# Two Helices on a Greasy, Charge-Edged Surface: Worked Designs Against a DUF4143 Domain Protein

How does a small helical protein cover a surface that is mostly greasy but dotted with charge? The target is a DUF4143 domain-containing protein from an unclassified Clostridium, and the sequence shown may be only one domain of it. The binder is an 82-residue minibinder. Structures and outcomes alike are computed, not measured: a model builds each interface, and scoring that interface gives the predicted effect on binding.

Target sequence: MVIINIYQWFYTSKFVKDCDKLVEFDFTNIKKRQRYFLSDIGMASYVLNKSNILLSESNGVLNETFVYQCLIDKISTVPMFAVYGDGELDFVYRNRENGYVYGIEVKAGKKPGKTITKSLNNGKINFVIYLKGLTEGGVANKIYTIPIYLFPRFEFEDIKNI

Starting binder sequence: MSAREKRIEELSEQAEIVFNQYQEKMRQYKEALKVLFRAEKSGKYSKAEVAAKNNKARDGWIQVQQKFKEWISLLVQIIQLL

The target site offers greasy side chains (V47, L48, L55, L62, F66, L150, P152), an aromatic ring with a polar group (Y149), and charges (D40, K50, R153). The binder lays two helices across it. Each design below mutates the current template, and a design that ranks better becomes the next template.

1. What does L33G do, in the middle of binder helix 1? It ranks far worse, and the template stays as it was. In the template, L33 rests against target P152. With G33, the model no longer settles on a reliable placement of the binder. Glycine has no side chain to offer P152, which probably accounts for at least part of the loss.

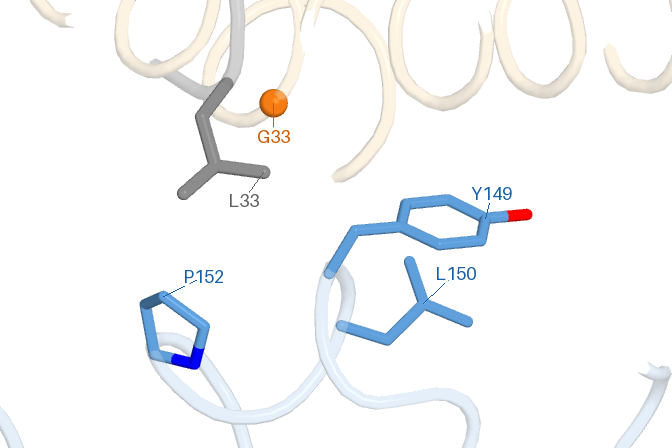
Close-up of L33G, with the old side chain in gray, the new one in orange and target residues Y149, L150 and P152 in blue. These views use one predicted model apiece and draw its polar contacts as dashes; the text follows the consensus of the predictions, so the two can differ.

2. Can helix 2 take A57V + F68Y together? This design ranks worse, so neither mutation is kept. V57 still touches target Y149, as A57 does. Y68 keeps S58 and L62 but trades M43 for G42. Elsewhere, binder F19 and Y22 lose their contacts with D40, including the Y22 hydrogen bond. Y68 puts a polar hydroxyl on a ring that sits among largely greasy neighbors, a possible cost, but the pair cannot be separated.

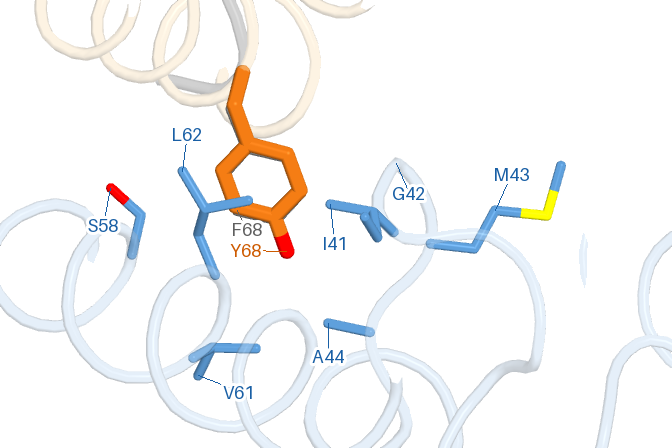
Close-up of F68Y, with target residues including G42, M43, S58 and L62.

3. What if position 57, on helix 2, takes a long charged side chain, A57R? The design ranks far worse, and the template keeps A57. That small alanine sits against target Y149; with R57 the predicted complex loses its dependable arrangement. Arginine is probably too bulky for the space that alanine fills.

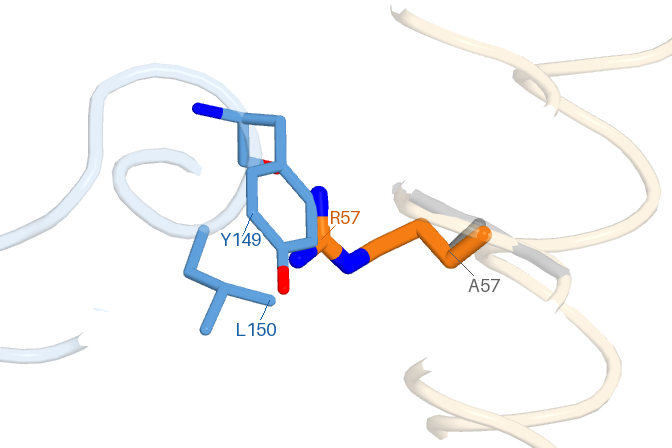
Close-up of A57R, laid onto the earlier design's pose, with target residues Y149 and L150.

4. How does helix 2 respond to R58D + L75I? It ranks far worse, and both mutations are dropped. In the template, R58 lies against target L134 and Y149, while L75 meets A44 and V47. The model finds no trustworthy placement for the double mutant. R58D shortens the side chain and reverses its charge, whereas L75I only reshapes a greasy one, so R58D looks the likelier culprit; no design here tests either alone.

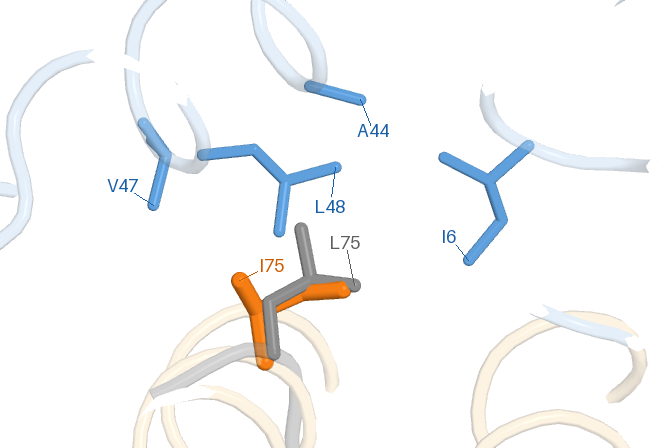
Close-up of L75I, laid onto the earlier design's pose, with target residues I6, A44, V47 and L48.

5. Is any greasy side chain good enough at position 71 of helix 2, as in W71I? This design ranks worse, and W71 remains in the template. The tryptophan covers target M43 and A44; I71 holds no lasting contact with the target. Binder Y22, on the other helix, also loses D40. Isoleucine is much smaller than tryptophan, so it likely leaves part of this surface uncovered.

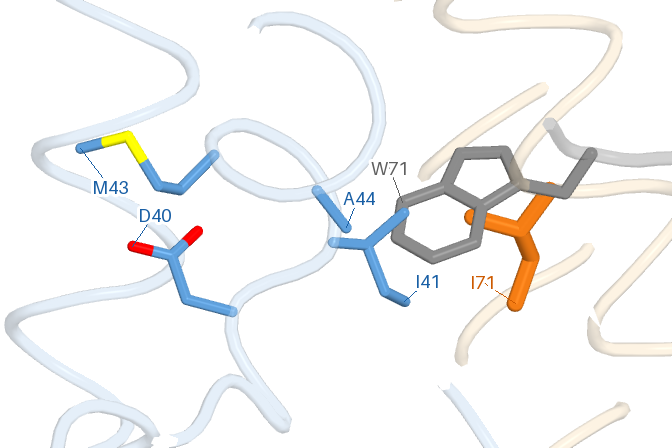
Close-up of W71I, with target residues D40, I41, M43 and A44.

6. On helix 1, can a small polar residue stand in for an aromatic one, Y22N? The design ranks worse, and the template keeps Y22. That tyrosine both touches target D40 and hydrogen-bonds to it, whereas N22 has no stable contact at all. Three other binder contacts go too: F19 with D40, S73 with L55 and L75 with A44. Asparagine is polar like tyrosine but shorter and without a ring, which may be why it cannot replace it.

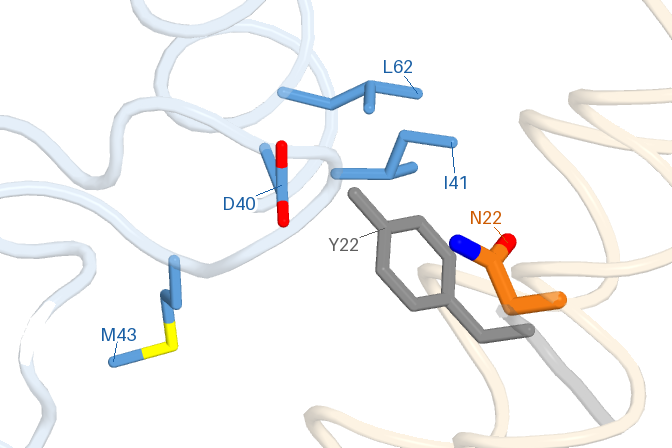
Close-up of Y22N, with target residues D40, I41, M43 and L62.

7. Does position 58 of helix 2 need its positive charge, or will R58M do? It ranks about the same, and the template stays with R58. Both side chains lie against target L134 and Y149. Arginine and methionine are both long, so length may matter more here than charge.

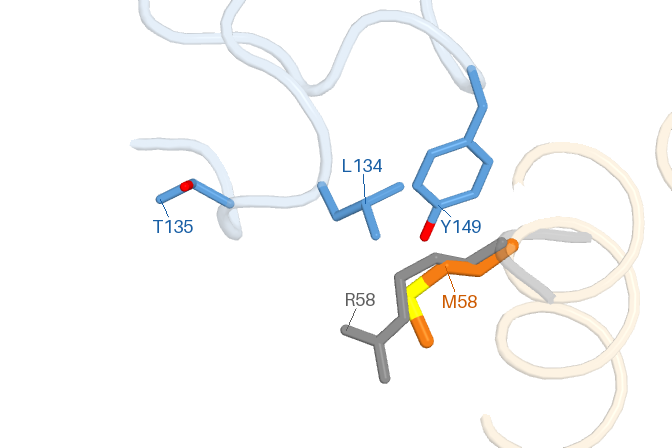
Close-up of R58M, with target residues L134, T135 and Y149.

8. What follows from replacing a large ring with an acid on helix 2, W61E? The design ranks far worse and is set aside. W61 covers target L62, F66 and Y149, and with E61 no credible docked arrangement emerges. A negative charge is a poor match for such greasy and aromatic neighbors, and the ring's bulk is lost as well.

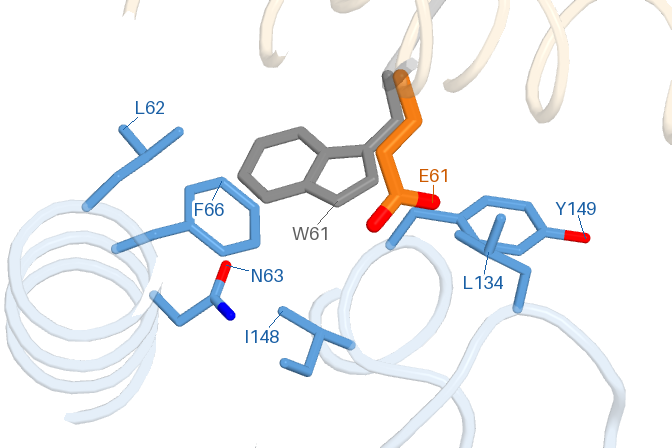
Close-up of W61E, laid onto the earlier design's pose, with target residues including L62, F66, I148 and Y149.

9. Near the end of helix 2, should a greasy residue give way to a polar one, I79Q? This design ranks better, and Q79 enters the template. I79 touches only target L48; Q79 reaches V47, L48 and K50. Binder W71 also gains D40 and I78 gains L48, while F68 gives up M43. A longer, polar side chain plausibly suits a spot where greasy residues meet a lysine.

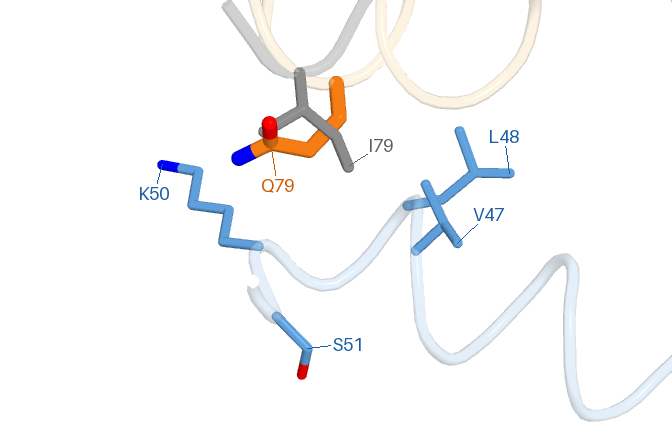
Close-up of I79Q, with target residues V47, L48, K50 and S51.

10. With Q79 in place, what does Y29S + A57P do, one mutation on each helix? It ranks far worse, and the template is unchanged. Y29 lies against target F66 and Y149 and hydrogen-bonds to the backbone of Y149; S29 keeps none of this. P57 still touches Y149. Binder M26 gains F66 and W61 gains L134, while Q79 loses V47. Serine is too small to replace the tyrosine ring, and proline tends to disrupt helices, so either mutation could be responsible.

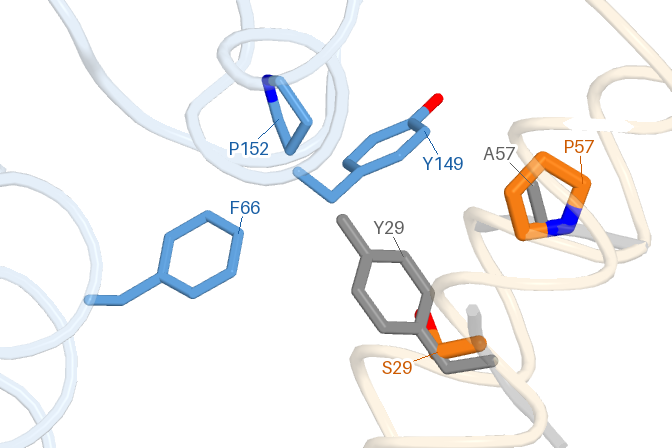
Close-up of Y29S + A57P, with target residues F66, Y149 and P152.

11. Would a greasy but smaller residue serve at position 61, in W61L + K69Y on helix 2? The design ranks far worse, and neither mutation is carried forward. W61 now covers target L62, F66, I148 and Y149, while K69 only grazes L55 and S58. The double mutant has no reliable predicted placement. Losing the tryptophan's bulk is the more probable cause, though K69Y may contribute.

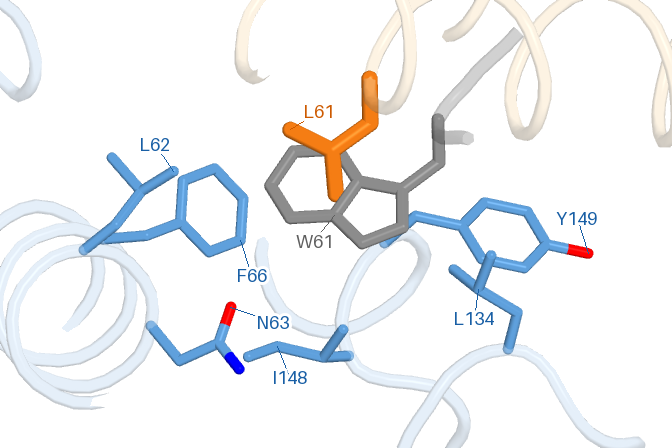
Close-up of W61L, with target residues including L62, F66, I148 and Y149.

12. Can helix 1 do with less bulk at position 37, F37V? It ranks better, so V37 joins Q79 in the template. Yet the contacts shrink: F37 touches target P152 and R153, and V37 only R153. Nothing in them explains the gain.

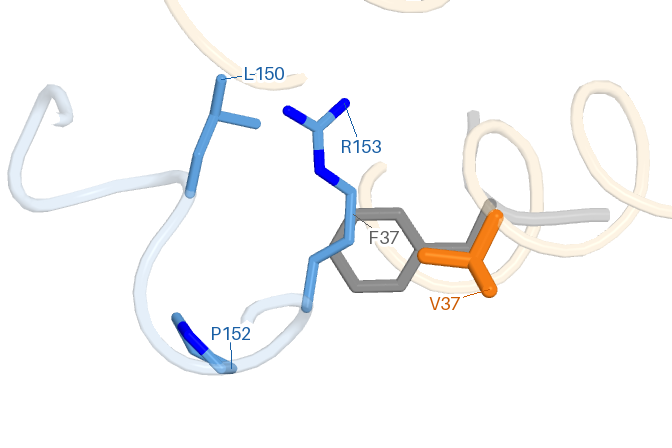
Close-up of F37V, with target residues L150, P152 and R153.

13. Does removing a negative charge from helix 1 matter, E31Q? The design ranks about the same, and the template keeps E31. Neither side chain has a lasting contact with the target, which fits the lack of any clear change.

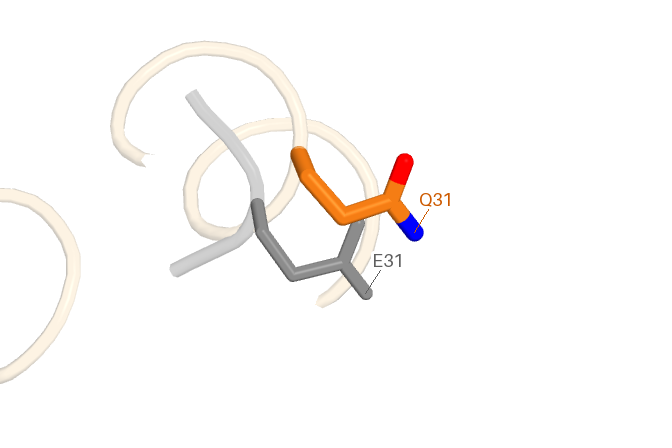
Close-up of E31Q, where no target residue is close enough to be drawn.

14. How much of the ring at position 68 of helix 2 is needed, judging by F68A? This design ranks worse, and F68 stays in the template. The phenylalanine touches target S58 and L62; A68 keeps only L62. Binder W61 and Q65 lose L62 as well, though I72 gains V47. Alanine is probably too small to fill the space.

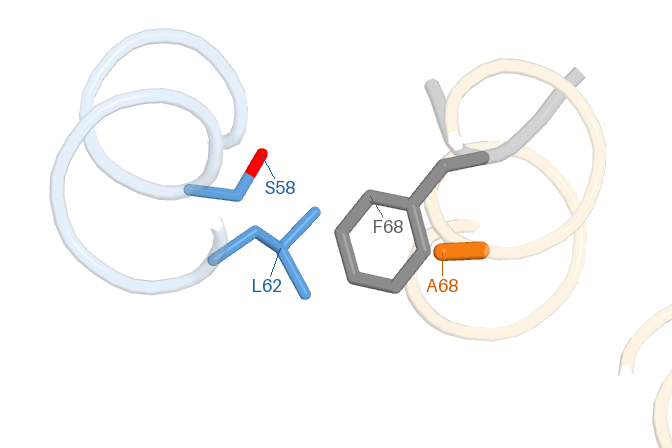
Close-up of F68A, with target residues S58 and L62.

15. Is it the length of Q79 that helps, or its polarity, as Q79L asks? The design ranks worse, and the template keeps Q79. L79 touches target L48 alone, without the V47 and K50 contacts of Q79. Leucine is nearly as long but greasy, so polarity appears to count here, in line with the earlier comparison with isoleucine.

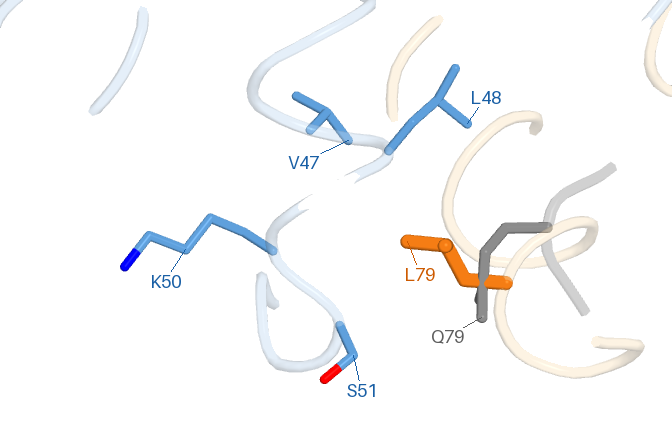
Close-up of Q79L, with target residues V47, L48, K50 and S51.

16. What comes of F19Q + L36F, which makes one helix 1 position polar and another aromatic? The design ranks better, and both mutations enter the template. F19 touches target D40, a contact that Q19 lacks. L36 only brushes L150 and R153, whereas F36 lies firmly against both. Binder Q79 also gains S51. The larger ring at position 36 may help, but the two mutations are never tested apart.

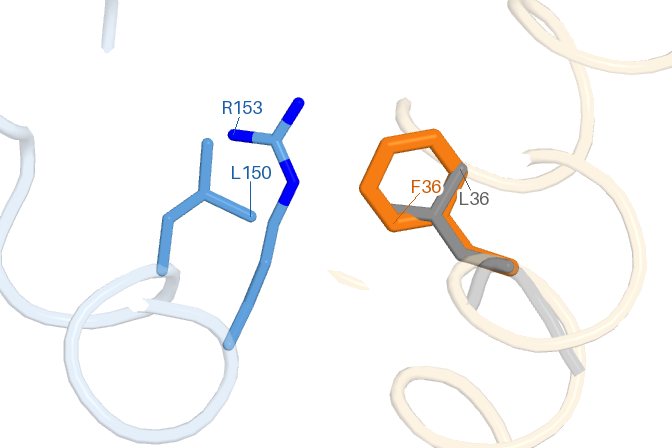
Close-up of L36F, with target residues L150 and R153.

The best design therefore carries F19Q + L36F + F37V + I79Q, and it ranks far better than the starting binder, with a confidently predicted interface.

Final binder sequence: MSAREKRIEELSEQAEIVQNQYQEKMRQYKEALKVFVRAEKSGKYSKAEVAAKNNKARDGWIQVQQKFKEWISLLVQIQQLL

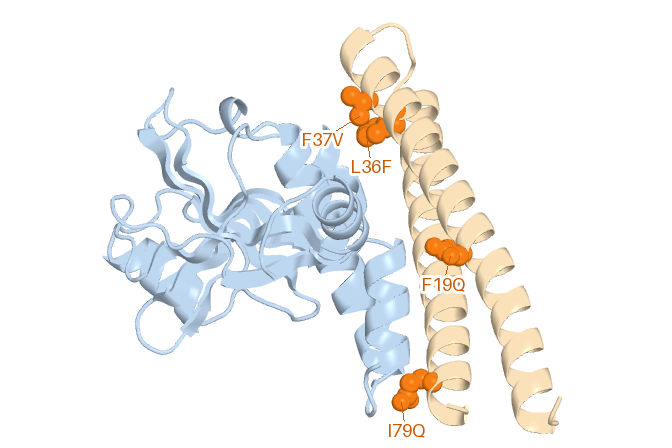
The whole final complex, with the target in pale blue, the binder in pale orange and the side chains that differ from the start as orange spheres.

What does this target want from a binder? The predictions favor broad aromatic side chains at the center: W61 over target L62, F66, I148 and Y149, with F68 beside it on S58 and L62. W71 and Y22 also outrank the smaller replacements tried. Y29 probably belongs with them, though its only test is shared with A57P. L33 supplies greasy contact with P152, where glycine fails.

Position 57 calls for a small residue facing Y149. Arginine ranks far worse there, while valine and proline were tried only in company. Position 58 accepts a long side chain, charged or not. Position 79 favors polar glutamine over isoleucine or leucine, near L48, K50 and S51. At position 37, valine outranks phenylalanine for no visible reason, and F36 is promising but unproven apart from Q19. In the final model E40 forms a salt bridge with R153 and N54 hydrogen-bonds to Y149; neither was tested.

The mutations to avoid are those that shrink the central rings, put an acid at position 61 or crowd position 57.